# Notes on a nanobody against a GFA family protein: the arginine strand and its surroundings

The most distinctive residue of this site was an arginine on a target strand, a positive charge in a neighborhood rich in prolines and aromatic rings. The target was a GFA family protein from Xanthomonadaceae, possibly one domain of it, and the binder was a nanobody. Structures and outcomes alike were computed, not measured: a model rated each predicted interface, and those ratings stood in for binding.

Target sequence: MQANPTAATPLVATCHCGGTRIEVAVPPPELTACNCSFCSKRGGLWTYYPRDQVVVHATLHRASYSSDRMQHVHYHCARCGCSTHSDLLCSWTEDGPDFSQPRVCVNARLFDGLDLSALPVVELDGRNEW

Starting nanobody sequence: QVQLQESGGGLVQAGGSLRLSCAASGSDFDKLAFGWYRQAPGKQRELVAVIYKEYTRLADSVKGRFTISRDNAKNTVYLQMDSLRPEDTAVYYCNADSGSVRYGEYWGQGTQVTVSS

Modelled complex:
């Protein structure tokens, strides 16, 4: 056996029960901490990828939430409660949202092999934007 | 702000090779993840390769034939394409991403690769 199946890697995120498993093409370059009510209650630390750079391998207990204002879809594991990832309808640019470039947001706290303290964290003031 | 310019596309016979270049301008080249995507007519754009620092990932369809690399001194990312096949015919796009919510993805204008049988 060449690998320990429980060994952490910086490319794989899992919820606590293992029912959701997400693989990214490269480790997150940057993290976002958002203070809006929703993000504060979930406690996530977010990173954003082009959709084609994220593969969701397992979704055994996946549940979703979508607010009436935005049609982004936020997923969590219904068994263990972890917020896992979101399907975002757009990327943000200097000129506003670009709906031709959807993104996937991943809760970076779920990466077992990632030293979060070594990554730059950008603070997003979501509370005052809405 | 990041601007990306692809080059190196063209017409090549099956079994041949091409090297695509993506020159990046703007700040923070070392902090960005770069990708190559391709889109054939009537098909969805698909990921070909990604590089960030020492990490690389290649799509299964090109594994063993393509190599992604970067030259930090020239702020350039390369896609070496060997053993080309007609199904590799597509417009190839360079992409850069910071992982940031506010800046999104940056895309080049694309370069055509045509592989004749």
């Amino acid at each position: 056996m060449q690998a320990n199946p429980t060994a952490a890697t910086p490319l794989v995120a899992t919820c606590h029960c293992g029912g959701t498993r997400i693989e990214v093409a490269v480790p997150p370059p940057e993290l976002t901490a958002c203070n809006c009510s929703f993000c504060s209650k979930r406690g996530g630390l977010w990173t954003y990828y082009p959709r084609d750079q994220v593969v969701v391998h397992a979704t055994l207990h996946r549940a979703s939430y979508s607010s009436d204002r935005m049609q982004h879809v936020h997923y969590h594991c219904a068994r263990c409660g972890c917020s896992t990832h979101s399907d975002l309808l757009c990327s943000w640019t200097e000129d506003g949202p670009d709906f031709s470039q959807p993104r996937v947001c991943v809760n970076a706290r779920l990466f077992d092999g990632l030293d979060l303290s070594a990554l730059p964290v950008v603070e997003l003031d979501g509370r005052n934007e809405w | 702000q990041v601007q990306l310019q692809e080059s190196g596309g063209g017409l090549v016979q099956a079994g041949g090779s091409l090297r695509l270049s993506c020159a990046a301008s703007g700040s923070d080249f070392d902090k960005l993840a770069f990708g190559w995507y391709r889109q054939a007519p009537g098909k969805q754009r698909e990921l070909v390769a990604v590089i960030y620092k020492e990490y690389t990932r290649l799509a299964d369809s090109v594994k063993g034939r393509f190599t992604i690399s970067r030259d930090n001194a020239k702020n350039t990312v390369y896609l070496q394409m060997d053993s080309l096949r007609p199904e590799d015919t597509a417009v190839y796009y360079c992409n850069a991403d910071s992982g940031s919510v506010r800046y999104g993805e940056y895309w080049g204008q694309g370069t055509q690769v045509t592989v004749s049988s």

Residues are numbered sequentially along each chain, not by an antibody scheme.

## The starting interface

The arginine was target R103, and binder D97, in CDR3, formed a salt bridge with it while packing on target P50. Nearby, binder G99 paired backbone to backbone with target Y48, binder V101 packed on the same tyrosine, and binder R102 made a salt bridge with target E129. From CDR2, binder Y52 and Y55 lay against target prolines, and binder R57 made a salt bridge with target E23. Binder Y37, in the framework, packed on target D52 and hydrogen-bonded to target Q53.

## CDR2 and CDR3 around P50, E23 and R103

The first variant carried Y55L, R102K and E105V. It ranked far worse than the starting design, which remained the best design so far. Binder Y55 had packed on target P10 and P27, R102 had bridged to E129, and E105 had packed on P50. The model could not place the variant reliably, so its new contacts are unknown. Losing the tyrosine ring beside two prolines may have contributed, but the three mutations were not separated.

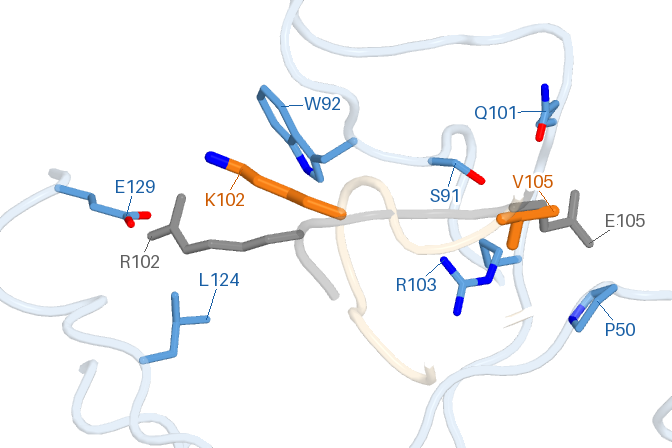
Binder mutations E105V and R102K laid onto the earlier pose, near target P50, W92, R103 and E129; old side chains are gray, new ones orange and target residues blue. Each close-up shows one of several predicted models, with close polar atoms joined by dashes; only those that persist from model to model count as bonds in the text.

The next variant combined R57I, S98Y and E105V, and was predicted to diminish binding strongly. None of it was kept. Binder R57 had paired with target E23 and packed on A25, whereas S98 had only brushed P29 and E30. Again the modelled placement was unreliable. Isoleucine carries no charge to offer E23, a plausible part of the loss.

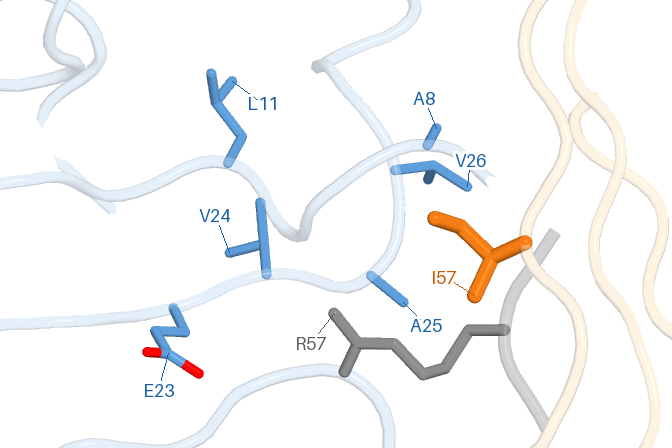
Binder mutation R57I near target E23, V24, A25 and V26.

D97Q and G99N were then tried together. The pair was expected to reduce affinity greatly, and the starting design stayed in place. Glutamine is similar in size to the original aspartate but neutral, so it could not have kept the salt bridge with target R103. Binder G99 had been paired through its backbone with target Y48; what N99 did there could not be read from an uncertain pose.

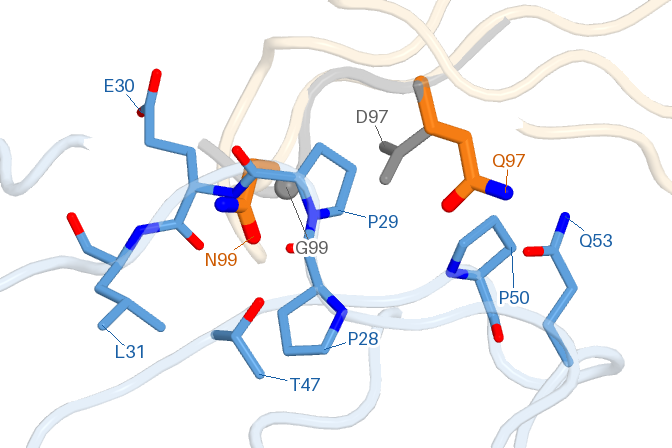
Binder mutations D97Q and G99N laid onto the earlier pose, near target P29, E30, T47 and P50.

D97E with S98L kept the negative charge at 97 and put a greasy side chain beside it. This variant ranked far worse and was dropped. Glutamate is longer than aspartate, so the spot facing target P50 and R103 may be sensitive to length as well as charge. Leucine replaced a serine that had made only slight contact with P29 and E30, and the model gave no dependable view of either new side chain.

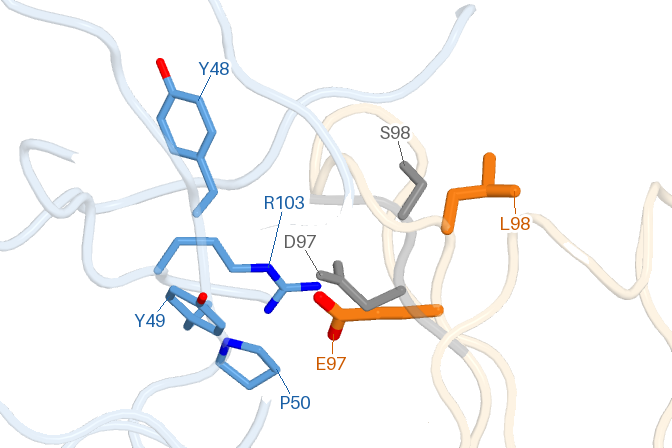
Binder mutations D97E and S98L near target Y48, Y49, P50 and R103.

D97E returned, this time with Y52A. The combination was predicted to be strongly deleterious, leaving the starting design unbeaten. Binder Y52 had packed on target V26, P27 and P29, and alanine is far too small to replace that surface. This offers a likely reason, although D97E was present too and no trustworthy pose emerged.

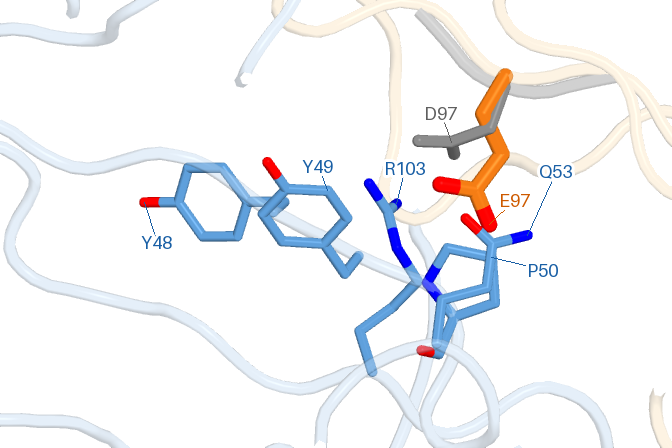
Binder mutation D97E laid onto the earlier pose, near target Y48, Y49, P50 and R103.

## The CDR3 tip and the Y48 surface

A33N, G99L and V101F were introduced together. The variant was predicted to boost binding by a large margin, so all three mutations were carried forward. Binder A33 had barely met target V26 and P29; N33 hydrogen-bonded to Q53. L99 packed on P29 and Y49, in place of the glycine's backbone pairing with Y48. F101 still packed on Y48 and also reached W92, L124 and W130. Binder Y37 lost its hydrogen bond to Q53. The larger nonpolar side chains probably suited this aromatic surface, but the three contributions were not isolated.

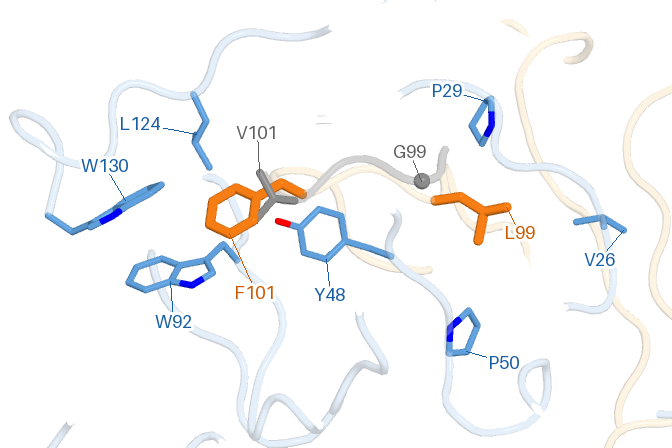
Binder mutations G99L and V101F near target P29, Y48, W92, L124 and W130.

D97S and F101L were tested on this new best design. They ranked far worse, and neither was retained. Serine cannot supply the charge that D97 offered target R103, and leucine has no ring to set against Y48, W92 and W130. Either change could have mattered; with no reliable pose, the contacts could not apportion the loss.

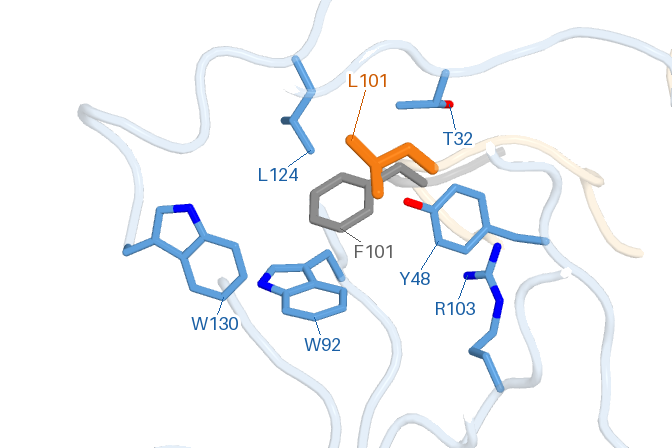
Binder mutation F101L near target T32, Y48, W92, L124 and W130.

L58Y and S100R came next, and were predicted to be neutral; the best design so far was left unchanged. Position 58 had no steady contact with the target before or after. Binder S100 had grazed E30 and Y48, while R100 packed on P29 and E30 and formed a salt bridge with E30. Binder Y52 meanwhile lost its packing on P27, which may have offset the new charge pairing.

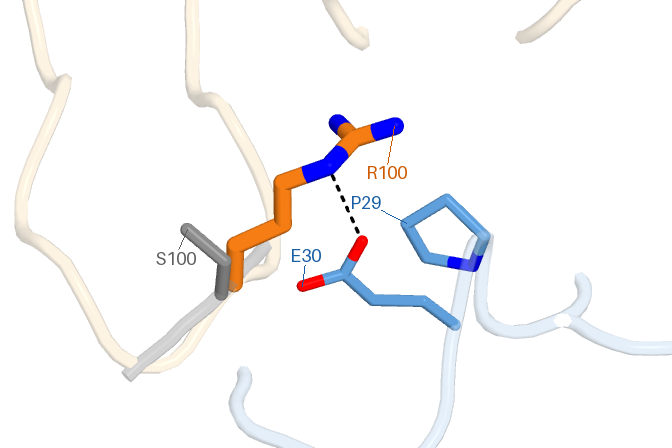
Binder mutation S100R near target P29 and E30.

## CDR2 along the proline edge

Y55V and L58V formed the next variant, which was expected to reduce affinity greatly. It was set aside. In the best design so far, binder Y55 packed on target A8 and P27, and L58 touched nothing steadily. Valine is smaller than tyrosine and has no ring, so weaker packing at 55 is a reasonable guess, though the variant could not be placed with confidence.

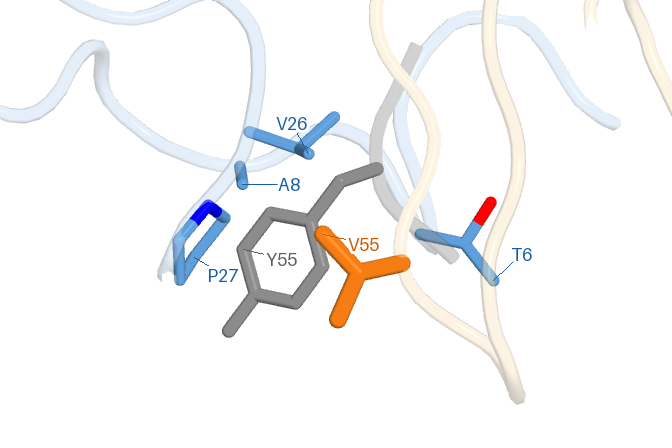
Binder mutation Y55V near target T6, A8, V26 and P27.

R57I, L58V and S100N were then combined, and the result ranked far worse. The best design so far did not change. Binder R57 was now packing on target P10 and A25, without the E23 salt bridge seen at the start, while S100 made only light contact with E30 and Y48. Loss of the arginine's long, charged side chain may have hurt, but the uncertain pose left the three mutations entangled.

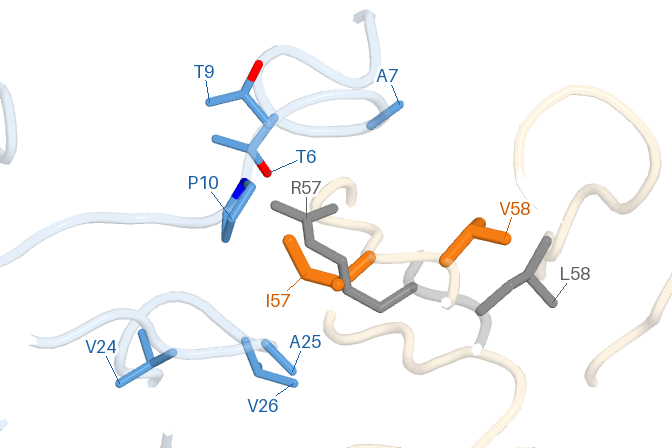
Binder mutations R57I and L58V near target P10, V24, A25 and V26.

T56D and F101Y touched both CDR2 and CDR3. Together they were predicted to be neutral, and neither was adopted. Binder T56 had just grazed target A7 and A8, and D56 had no steady contact. Y101 kept the packing on Y48, W92 and L124 but not on W130. Tyrosine retains an aromatic ring, which probably explains why so much of the contact survived.

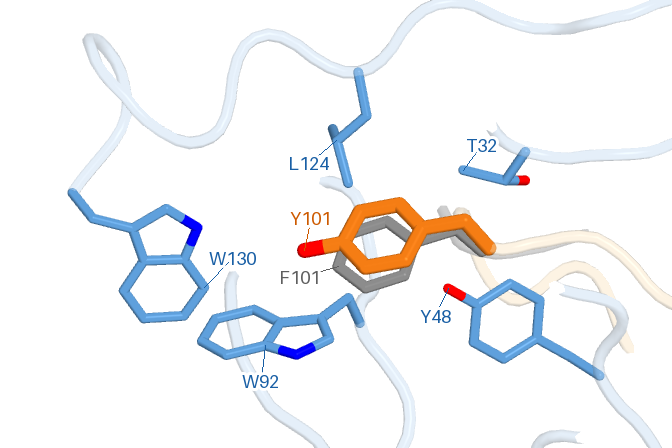
Binder mutation F101Y near target Y48, W92, L124 and W130.

## The end of CDR3 near E129

S98K and R102I were paired in the next variant. It ranked better, and both mutations joined the best design so far. K98 touched target P29 as lightly as serine had. R102 had made a salt bridge with E129; I102 packed on W92 instead. Binder Y37 regained its hydrogen bond to Q53, V50 packed on A25, and binder Y103 packed on target R103. A nonpolar side chain plausibly suits the tryptophan, although S98K was not tested apart from it.

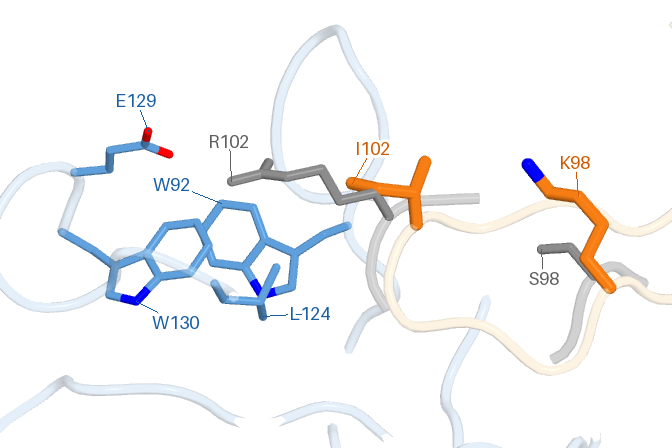
Binder mutations R102I and S98K near target W92, L124, E129 and W130.

Y52F and Y55R altered the two CDR2 tyrosines at once. The variant was predicted to be strongly deleterious and was not kept. Binder Y52 had packed on target V26, P27 and P29, and Y55 on P10 and P27. Phenylalanine keeps the ring at 52, whereas arginine replaces the ring at 55 with a charge, perhaps the more disruptive change. No dependable pose was available to check this.

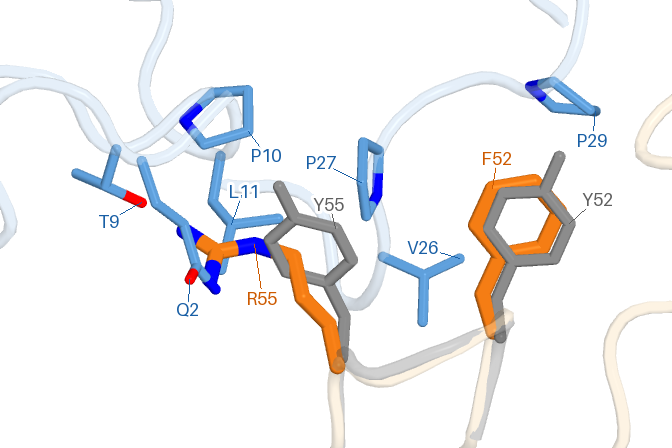
Binder mutations Y55R and Y52F laid onto the earlier pose, near target P10, V26, P27 and P29.

I102P and Y103T followed at the end of CDR3. They ranked far worse, and the best design so far held. P102 made only faint contact with target W92 and T93. T103 kept the backbone pairing with W92, but lost the tyrosine's packing on S91, T93, Q101 and R103 and its hydrogen bond to Q101. New backbone hydrogen bonds from binder L47 to D52 and between binder L99 and Y48 did not rescue the ranking. The smaller side chain at 103 probably left too little contact.

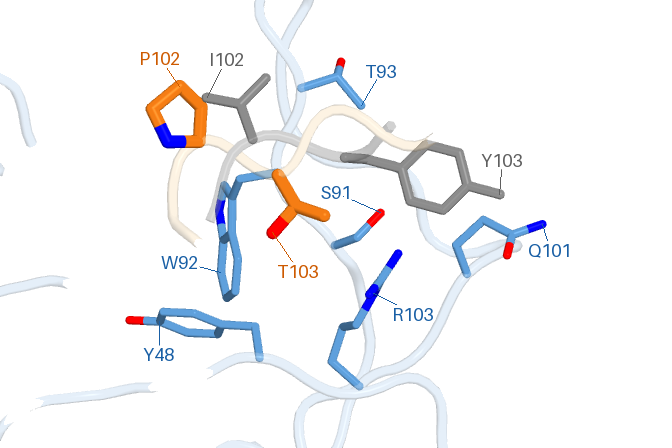
Binder mutations Y103T and I102P near target S91, W92, T93, Q101 and R103.

## CDR1 and the CDR3 tip

N33V and S100I were made together, and were predicted to diminish binding strongly. Both were discarded. Binder N33 had hydrogen-bonded to target Q53, which valine's side chain cannot do; that may be part of the explanation. S100 had only skimmed E30 and Y48, and the variant's own contacts were too uncertain to interpret.

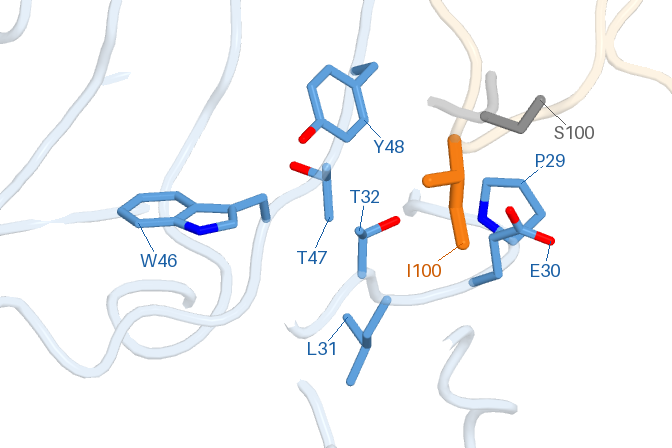
Binder mutation S100I laid onto the earlier pose, near target P29, E30, T47 and Y48.

L99G, F101V and I102R changed three neighbors in CDR3. This variant was expected to reduce affinity greatly, so the best design so far was retained. Binder L99 had packed on target P29 and Y49, F101 on Y48, W92, L124 and W130, and I102 on W92. The mutations removed nonpolar bulk at 99 and 101 and added charge at 102, a likely poor exchange on this surface, but the model settled on no clear pose.

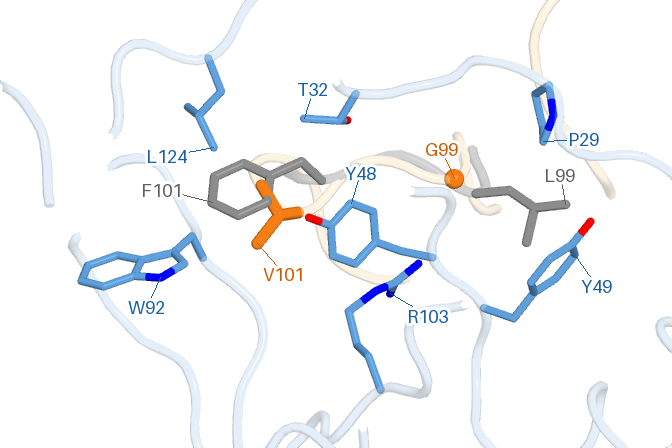
Binder mutations F101V and L99G near target P29, Y48, Y49, W92 and L124.

N33Y and L99Y placed tyrosines in CDR1 and CDR3. The pair ranked far worse and was not carried forward. N33 had been bonded to target Q53, and L99 had packed on P29 and Y49. Tyrosine is bulkier than either original residue, so crowding is possible, but the contacts did not establish it.

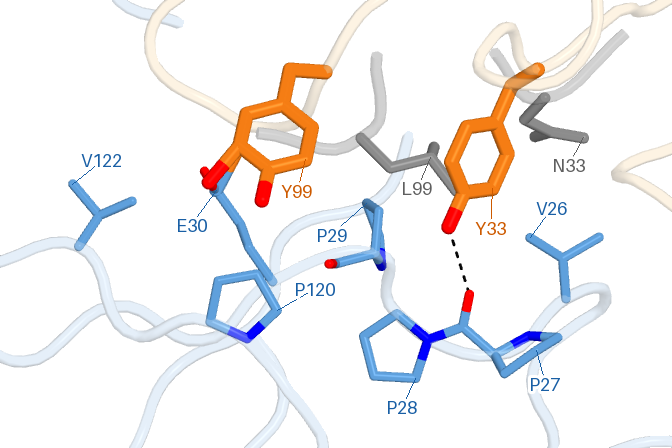
Binder mutations L99Y and N33Y near target V26, P27, P29 and E30.

Y52W and L99A enlarged one side chain and shrank another. The variant was predicted to be strongly deleterious, and neither mutation was kept. Binder Y52 had packed on target V26, P27 and P29, and L99 on P29 and Y49. Alanine offers less nonpolar surface than leucine, a possible cause, but the effect of tryptophan at 52 could not be separated from it.

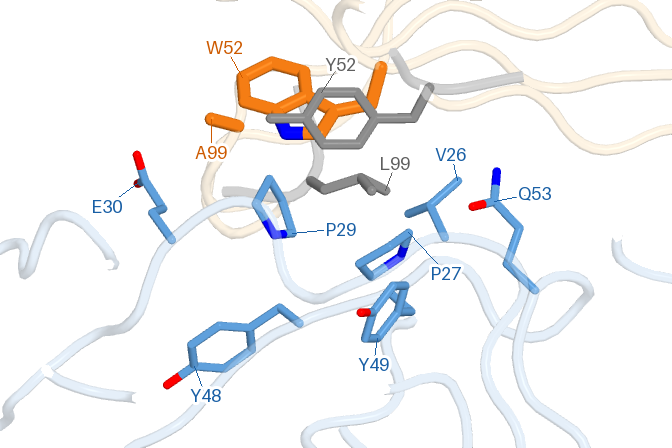
Binder mutations L99A and Y52W near target V26, P27, P29 and Y49.

## The final complex and what this site favored

The overall best design carried A33N, S98K, G99L, V101F and R102I. It ranked far better than the starting nanobody, with a modelled interface of moderate confidence.

Final nanobody sequence: QVQLQESGGGLVQAGGSLRLSCAASGSDFDKLNFGWYRQAPGKQRELVAVIYKEYTRLADSVKGRFTISRDNAKNTVYLQMDSLRPEDTAVYYCNADKLSFIYGEYWGQGTQVTVSS

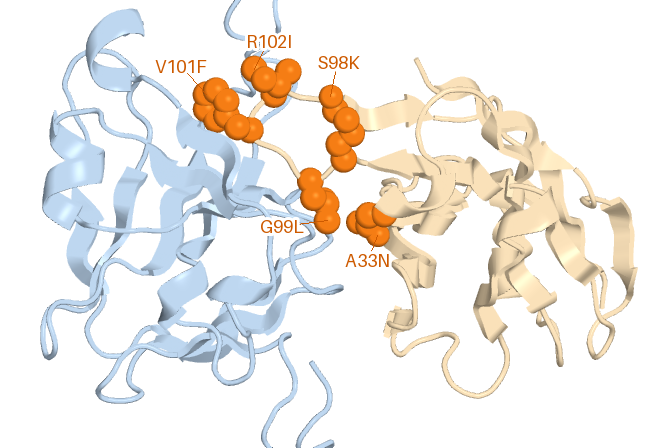
The whole final complex, with the target pale blue, the binder pale orange and the side chains that differ from the start shown as orange spheres.

The predictions favored a CDR3 that was mostly nonpolar around target Y48, Y49 and W92. At binder 101 they favored an aromatic ring: phenylalanine arrived with the largest gain, tyrosine was tolerated, and leucine and valine appeared only in much weaker variants. Leucine was favored at 99 over glycine, alanine or tyrosine, and isoleucine at 102 over proline or arginine. Binder Y103 was worth keeping for its contacts with target Q101 and R103.

Around this nonpolar core, specific polar partners seemed useful. Aspartate at 97 faced target R103, and even glutamate appeared only in losing combinations. Asparagine at 33 bonded to target Q53, while valine and tyrosine there fared poorly. In CDR2, the predictions favored tyrosine at 52 and 55 along the prolines, and arginine at 57 near target E23.

Positions with little contact gave weaker lessons. Lysine at 98 accompanied a gain without a clear contact to explain it, and arginine at 100 brought a salt bridge but no improvement. Most mutations were tested in company, so these remain preferences, not proofs. The predictions advised against shrinking the CDR3 side chains at 99 and 101, stripping the CDR2 tyrosines, or removing the charges at 97 and 57.